# Binding a helix and sheet surface on a Rhodotorula barrel protein

The site on this stress-response A/B barrel domain-containing protein from Rhodotorula posed a mixed chemical problem. Its strands carried nonpolar side chains, which favor burial, while the neighboring helices carried lysines and an aspartate, which need water or polar partners. An 89-residue minibinder had to accommodate both. All structures and binding effects described here were computed, not measured.

Target sequence: MPGKIVHTVFWKWNGSQPADFIAQLRTAAQGMVGQIPGLKRVEMGAPLESTKARSQGWQTMLYAEIESEEALKVYADHQAHVDFKKLTAPYSTEIMAFDIEV

Starting binder: SEEERREQERELVEAVAAIIAEGQRNGESEEAVRRRIRRAAEAFYEENPFITREFLDRFLAFVDAYYDGGGFSADFNQELFVRSFMDPY

Predicted structure:
């Protein structure tokens, strides 16, 4: 049975992002779930305050459950995902993605 | 082929990133740089059968959002700009 993909993304920001930025991103990311076939779940947030020192300066994480590697390809080029990237790209200074098959 | 399409898409995105970087180095106005981008991208589209109107419009909207969100800064990172659009982040 083909494995599910856990897709994780981490950002550092330039400091000029709006005050409600993370809330705005969470809303947009949740909206992708209803639009992108095979995207099952998305969570976004800042580092947990009690362990923030271990985050090495990463400021925001996205966690996504995508039902297959084929669905990940659909996600990559889907308009809803491109619309989401429009929100992050102007403020991002570093991005890392880390995907695992589960 | 899918490989040829992807190569041409990346070439277009990289060419635009280079225009942004050049405009920044030369102190060009945002308006002038955005106008150059649209002209170059449309020309690339007209000469390239692998670039669809949908891809071009999607990319130009991304460029507009990037500028409107204040992403054009002294520390513009061409590689990061290209990756932000082309890669599945």
């Amino acid at each position: 049975m083909p494995g599910k993909i856990v897709h994780t993304v981490f950002w550092k920001w330039n400091g000029s992002q709006p005050a409600d930025f993370i809330a705005q991103l969470r809303t947009a990311a949740q909206g992708m779930v209803g639009q992108i076939p095979g995207l099952k779940r998305v969570e976004m947030g800042a580092p947990l305050e009690s362990t923030k020192a271990r985050s090495q300066g990463w400021q925001t994480m996205l966690y996504a459950e995508i039902e297959s590697e084929e669905a990940l390809k659909v996600y990559a080029d889907h308009q809803a995902h491109v619309d989401f990237k429009k929100l992050t790209a102007p403020y991002s200074t570093e991005i890392m993605a880390f995907d695992i098959e589960v | 082929s899918e490989e040829e399409r992807r190569e041409q898409e990346r070439e277009l995105v990289e060419a635009v990133a280079a225009i942004i970087a050049e405009g920044q180095r030369n102190g060009e106005s945002e308006e002038a740089v955005r106008r150059r981008i649209r002209r170059a991208a449309e020309a690339f589209y007209e000469e390239n059968p692998f670039i669809t109107r949908e891809f071009l419009d999607r990319f130009l909207a991304f460029v507009d959002a990037y500028y409107d969100g204040g992403g054009f800064s002294a520390d513009f990172n061409q590689e990061l700009f290209v990756r932000s659009f082309m890669d599945p982040y």

Each design was built on, and compared with, the best one so far, called the template. Mutations always belong to the binder, and the residues they contact belong to the target.

## Helix 3 and its neighbors

The first design was Ala61Ser/Gly69Arg, both in helix 3. Ala61 had grazed target Lys86, and the backbone of Gly69 had hydrogen-bonded to Tyr91. The pair appeared to raise predicted affinity, and this became the template. Ser61 hydrogen-bonded to Lys86, while Arg69 kept the backbone bond and lay against Leu87, Pro90 and Tyr91. Either the added hydroxyl or arginine's long hydrocarbon stem could have helped.

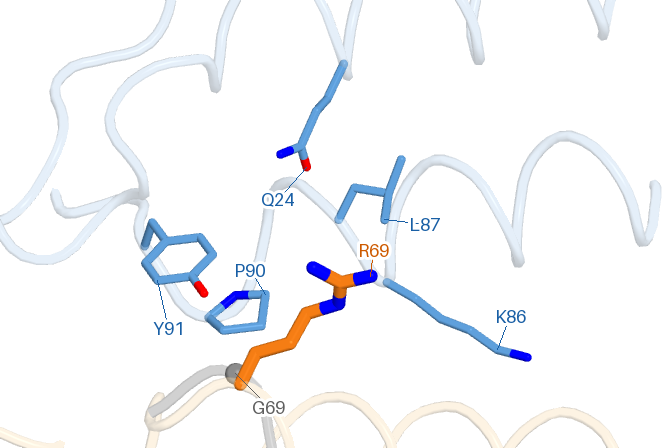
Gly69Arg near target Leu87, Pro90 and Tyr91, with the old residue gray, the new one orange and the target blue. Each close-up shows one of several predicted models, with close polar atoms joined by dashes; a bond that most other predictions lack is treated as absent in the text.

Arg69Leu/Leu80Met/Tyr89Asn changed that arginine, a helix 4 leucine resting on target Thr93 and Ile95, and the terminal tyrosine covering Val9, Ile95 and Ala97. The predicted reading was a large loss in affinity. Met80 added Glu94, but Leu69 reached only Pro90, and Asn89 gave up Ala97. Reduced coverage and a polar amide on nonpolar strands were plausible costs.

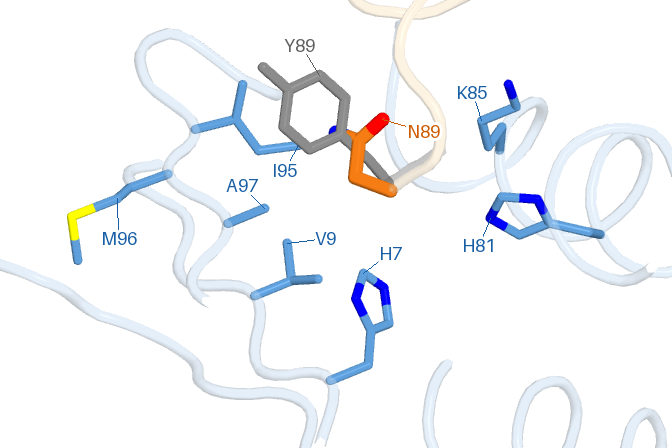
Tyr89Asn near target Val9, His81, Ile95 and Ala97.

In Arg58Thr/Phe62Met/Arg69Met/Met86Ser, Arg58 had touched target Gln79 and Val82, and Phe62 had lain across Lys85, Lys86 and Ala89. Arg69 had covered the Pro90 region, and Met86 had brushed Lys85. This design was predicted to bind far more weakly than the template. No reliable bound arrangement emerged, so the cause could not be located.

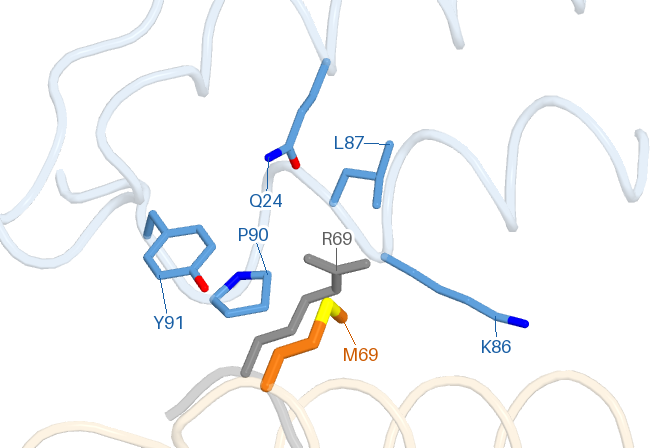
Arg69Met overlaid on the template's pose, near target Leu87, Pro90 and Tyr91.

Tyr66Leu/Leu80Val/Phe85Tyr replaced a ring over target Ala89 and Pro90, the leucine on the strand, and a residue whose backbone bonded to Lys85. Modelled affinity seemed to fall sharply. The new residues kept those contacts and others appeared, but binder Arg58 lost Gln79, Ser61 lost its bond to Lys86, and Phe62 lost Ala89. Helix 3 may have shifted from its seat.

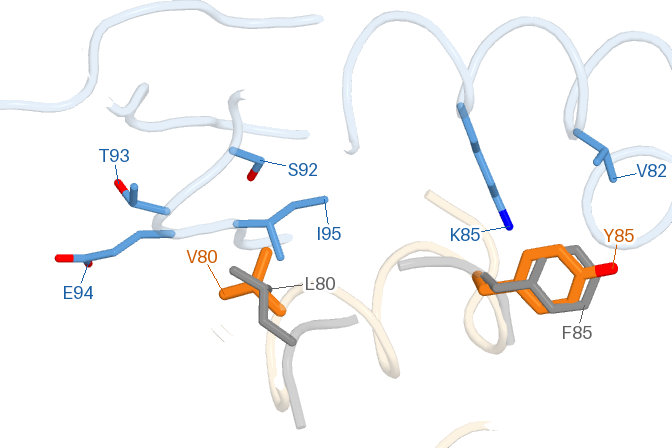
Leu80Val and Phe85Tyr near target Val82, Lys85, Thr93 and Ile95.

## The binder's tail and the target's sheet

Phe55Thr/Tyr67Leu/Gly70Ala/Tyr89Val combined three helix 3 positions lacking lasting target contact with the terminal tyrosine, which had covered the sheet and bonded through its backbone to His81. The prediction was a gain in affinity, and all four mutations entered the template. Ala70 met Pro90, Val89 kept Val9 and Ile95, and binder Pro88 gained Tyr75, although the Ala97 contact and the bonds to His81 and Tyr91 disappeared. A compact tail may have settled better, or alanine may have steadied the helix.

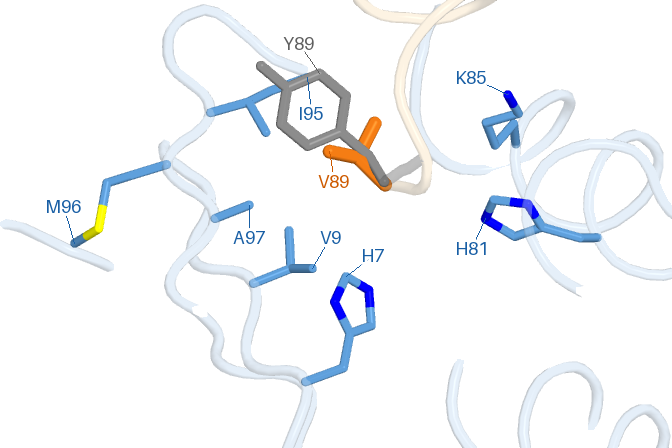
Tyr89Val near target Val9, Ile95 and Ala97.

Arg69Ile/Pro88Gln/Val89Tyr altered the contacts with target Pro90 and Tyr91 and with the sheet. It also removed a proline that had nestled against Leu72, Tyr75 and Ala76, its backbone bonded to His7. The computed binding was weaker than the template's. Ile69 kept its partners and Tyr89 regained Ala97 and His81, but Gln88 retained only Ala76. Losing proline's rigid, nonpolar ring was a plausible explanation.

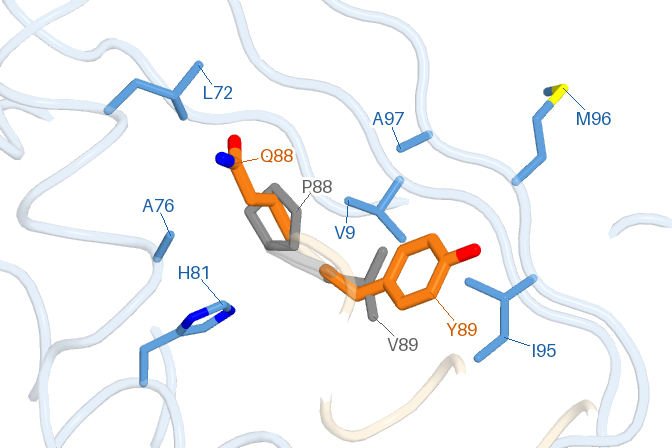
Val89Tyr and Pro88Gln near target Val9, Leu72, Ala76 and Ile95.

Arg69Glu/Leu80Phe/Asp87Val changed the residues on target Pro90 and Tyr91, on Thr93 and Ile95, and, through a backbone bond, on Lys85. These mutations appeared to lower predicted affinity greatly, leaving no trustworthy complex. Charge reversal, added bulk and the loss of an acid near a lysine were all possible causes.

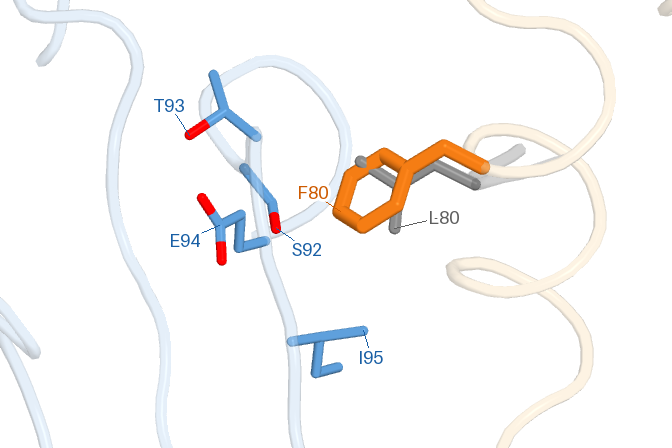
Leu80Phe beside target Ser92, Thr93, Glu94 and Ile95.

Phe62Leu/Arg69Met/Ser84Gly/Val89Ile replaced the ring across target Lys85, Lys86 and Ala89, the arginine on Pro90 and Tyr91, a serine backbone-bonded to Lys85, and the valine on the sheet. The computed verdict was a steep loss in affinity, with placement uncertain. Glycine might have loosened helix 4, or leucine covered less than the ring had.

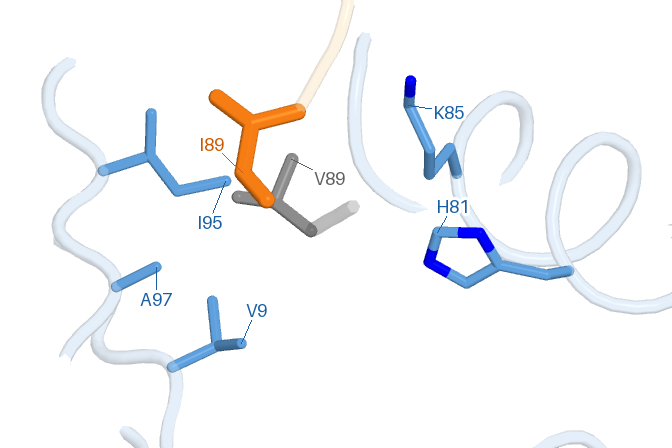
Val89Ile near target Val9, Ile95 and Ala97.

Val89Thr stood alone, exchanging a methyl for a hydroxyl on the side chain touching target Val9 and Ile95. This design was predicted to bind less tightly than the template. Thr89 kept Val9 and made a backbone bond to His81, but lost Ile95. Because the two side chains have nearly the same shape, the result suggested that this patch preferred a nonpolar group.

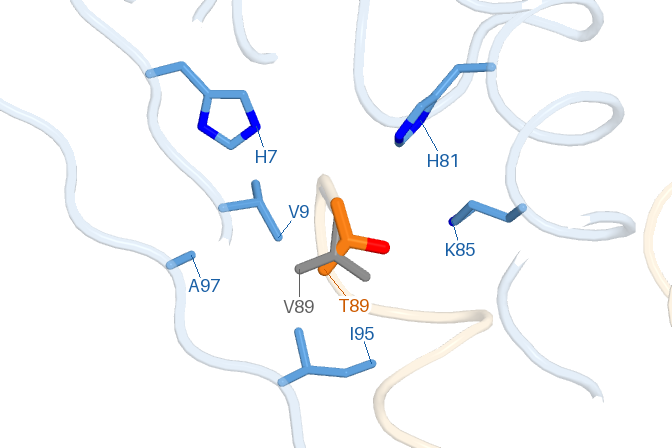
Val89Thr near target Val9, His81 and Ile95.

## Helix 4 and the flanking loops

Phe85Trp enlarged a binder residue whose steady contact had been a backbone bond to target Lys85. It seemed to leave modelled affinity higher, and was carried forward. Trp85 kept the bond and reached Val82. The larger ring probably buried nonpolar surface that phenylalanine had missed.

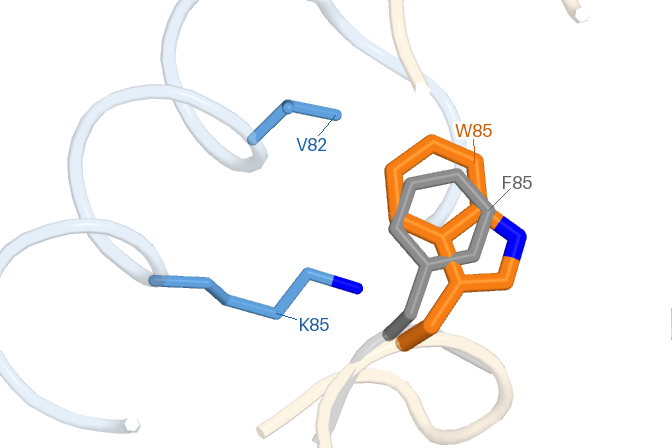
Phe85Trp beside target Val82 and Lys85.

Leu80Ile/Asp87Glu made conservative changes to the leucine on target Thr93 and Ile95 and the aspartate backbone-bonded to Lys85. The predictions indicated no real difference in affinity, so the template stayed. Ile80 additionally touched Ser92 and Glu94, binder Ser84 reached Ala89, and Glu87 kept the bond. Extra contacts did not necessarily mean a better fit.

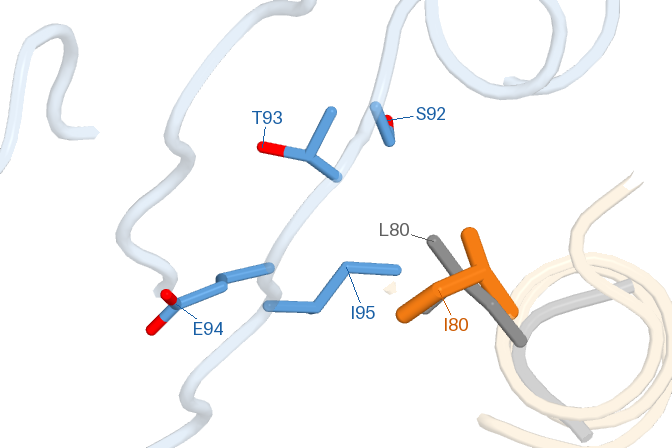
Leu80Ile beside target Ser92, Thr93, Glu94 and Ile95.

Glu31Ala/Phe72Leu/Asp87Glu combined that same change near target Lys85 with mutations in helix 2 and a loop, where neither old residue had steadily touched the target. The design was computed to bind more strongly and became the template. Ala31 and Leu72 also stayed off the interface, and Glu87 kept the backbone bond. The contacts did not explain the gain.

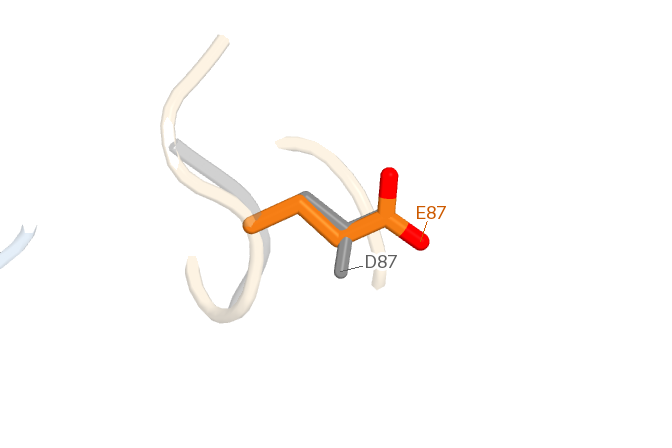
Asp87Glu, with no target residue close enough to be drawn.

Tyr66Asn/Leu80Asn/Val89Ile changed the ring on target Ala89 and Pro90, the leucine now on Ser92, Thr93 and Ile95, and the valine on Val9 and Ile95. Predicted affinity appeared to drop greatly. Ile89 kept its partners and Asn80 added a bond to the Thr93 backbone, but Asn66 lost Ala89. Binder Arg69, Ala70 and Trp85 also lost Tyr91, Pro90 and Val82, respectively. New polar contacts apparently could not repay the lost packing.

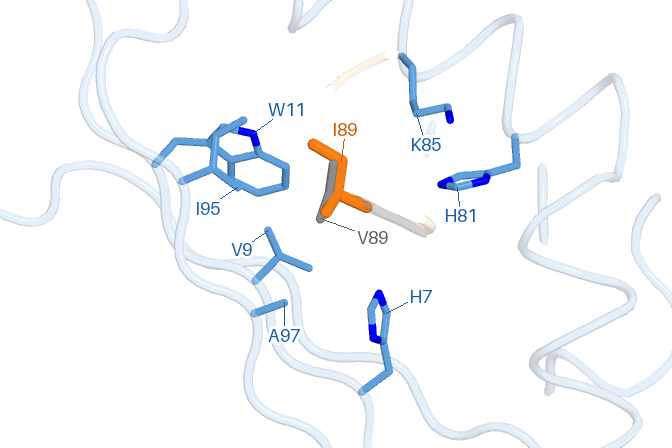
Val89Ile near target Val9, Trp11 and Ile95.

## The face along the target's helices

In Arg58Glu/Phe62Asn/Ala70Val/Pro88Ala, Arg58 had hydrogen-bonded to target Gln79 and the Asp77 backbone, and Phe62 had spanned Lys85, Lys86 and Ala89. Ala70 had touched Pro90, while Pro88 had met His7, Tyr75 and Ala76. The modelled outcome was a large loss in affinity, without a dependable structure. Placing an acid near Asp77 and removing two rings could each have hurt.

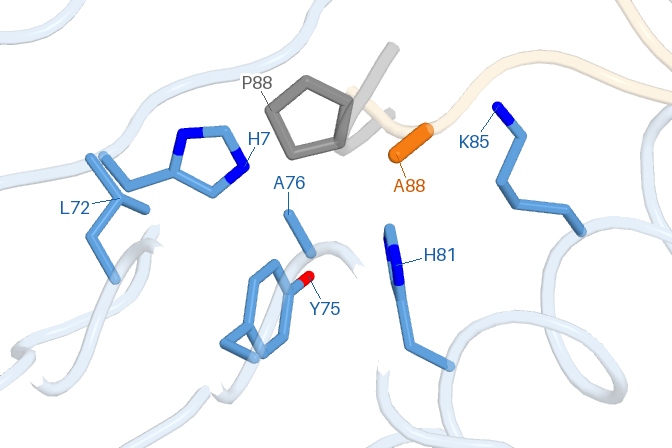
Pro88Ala near target His7, Tyr75 and Ala76.

Ala65Ser/Arg69Tyr/Leu80Ile/Ser84Gly changed residues that had faced target Lys86, the Pro90 loop, the Thr93 strand and Lys85, respectively. This design was expected to bind far more weakly, and could not be placed reliably. Since Ile80 had been tolerated earlier, suspicion fell on the other three, including the two that reduced helix propensity most plainly, Ser65 and Gly84.

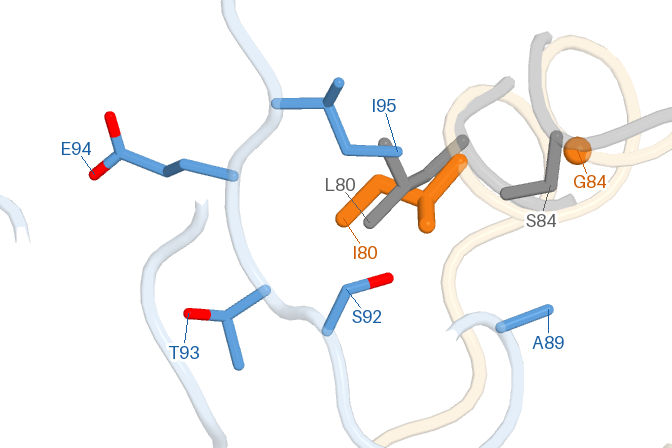
Leu80Ile and Ser84Gly overlaid on the template's pose, near target Ala89, Thr93 and Ile95.

Ala65Leu/Tyr66Ala/Ser84Arg replaced small residues next to target Lys86 and Lys85, along with the ring on Ala89 and Pro90. It seemed to leave computed affinity much lower, and no convincing complex formed. Crowding at the small positions and a gap where the ring had been were both plausible.

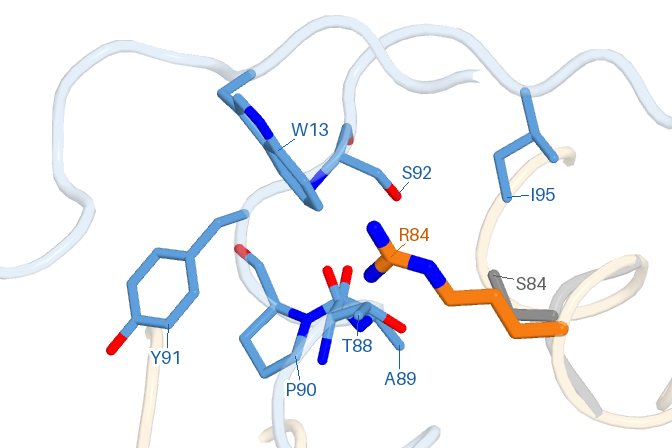
Ser84Arg overlaid on the template's pose, near target Ala89, Ser92 and Ile95.

Arg58Met/Tyr66Phe/Glu87Pro altered the hydrogen-bond donor to target Asp77 and Gln79, the ring on Ala89 and Pro90, and the residue backbone-bonded to Lys85. The predicted reading was a severe loss in affinity, with the binding geometry unresolved. Methionine could not have supplied arginine's bonds, and proline may have distorted the tail.

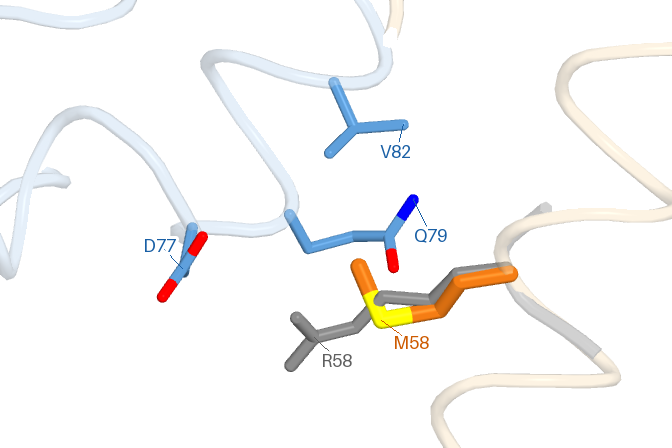
Arg58Met overlaid on the template's pose, near target Asp77, Gln79 and Val82.

Arg58Ser/Arg69Glu/Pro88Phe replaced the arginines at target Asp77 and Gln79 and at Pro90 and Tyr91, plus the proline on Tyr75 and Ala76. Modelled binding was weaker than the template's. Ser58 bonded only to Gln79, Glu69 touched Pro90 and bonded to Tyr91, and Phe88 traded Tyr75 for Leu72. Binder Glu87 lost its bond to Lys85 and Leu80 lost Ser92, suggesting that the tail had been displaced.

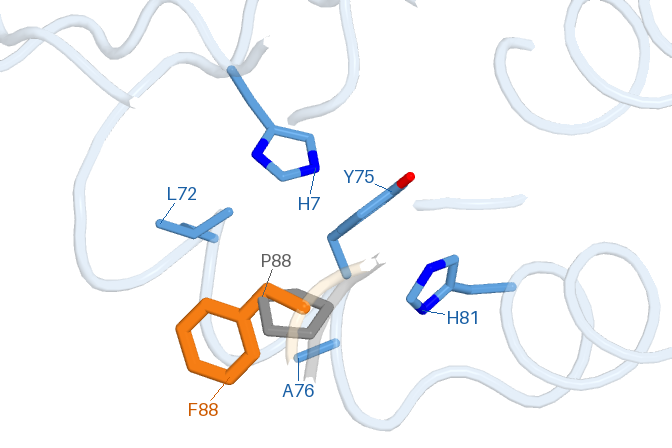
Pro88Phe near target His7, Leu72, Tyr75 and Ala76.

Ser61Asp/Tyr66Pro changed the hydrogen-bond partner of target Lys86 and the ring on Ala89 and Pro90. The pair appeared to reduce predicted affinity drastically, giving no credible complex. Aspartate could in principle pair with lysine, so the likelier cause was a proline disrupting helix 3.

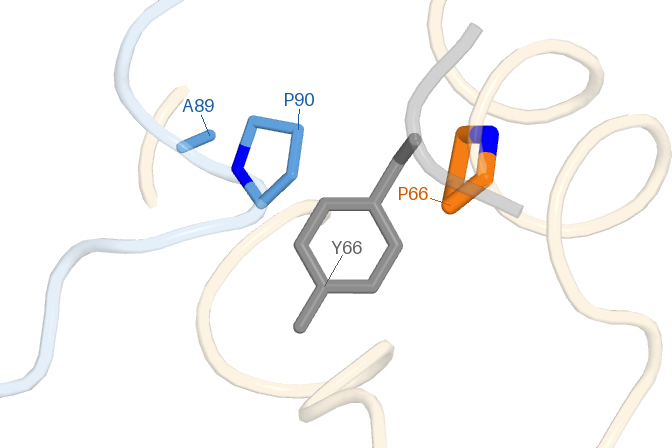
Tyr66Pro beside target Ala89 and Pro90.

## What the target wanted from a binder

The best design was the template left by Glu31Ala/Phe72Leu/Asp87Glu. It also carried Ala61Ser/Gly69Arg, Phe55Thr/Tyr67Leu/Gly70Ala/Tyr89Val and Phe85Trp. Its predicted binding was far better than the starting binder's, and its interface was modelled with confidence.

Its sequence: SEEERREQERELVEAVAAIIAEGQRNGESEAAVRRRIRRAAEAFYEENPFITRETLDRFLSFVDAYLDRAGLSADFNQELFVRSWMEPV

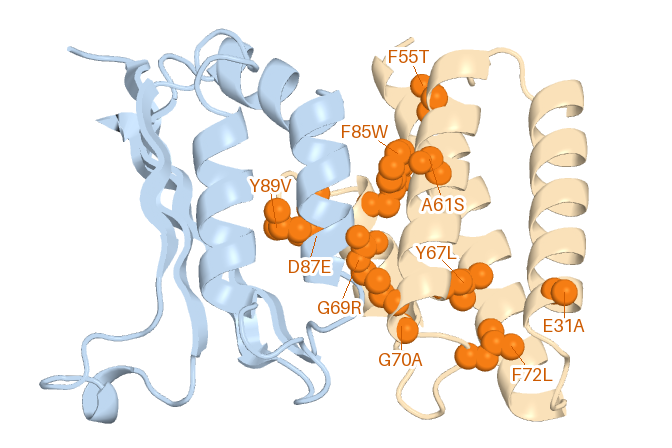
The whole complex, with the target pale blue, the binder pale orange and side chains that differ from the start as orange spheres.

The predictions favored a large aromatic at binder position 85, reaching target Val82, and a compact nonpolar residue at 89, over Val9 and Ile95. These preferences had the clearest support, because each was tested with a single mutation. Position 80 accepted leucine or isoleucine against the strand, and proline at 88 suited the surface at Tyr75 and Ala76.

Along helix 3, the favored designs kept rings at 62 and 66 over the target's Lys85 to Pro90 stretch, small residues at 65 and 70, and arginine at 69 against Pro90 and Tyr91. Polar partners completed the interface: binder Arg5, Arg6 and Arg58 met target Asp77, Ser61 met Lys86, and the backbone at 84, 85 and 87 met Lys85.

The predictions disfavored a polar side chain at 89. With less certainty, since the mutations came in groups, they also disfavored removing the helix 3 rings, the arginines at 58 and 69 or Pro88, and putting glycine or proline into the contacting helices. New hydrogen bonds did not rescue designs that gave up nonpolar packing.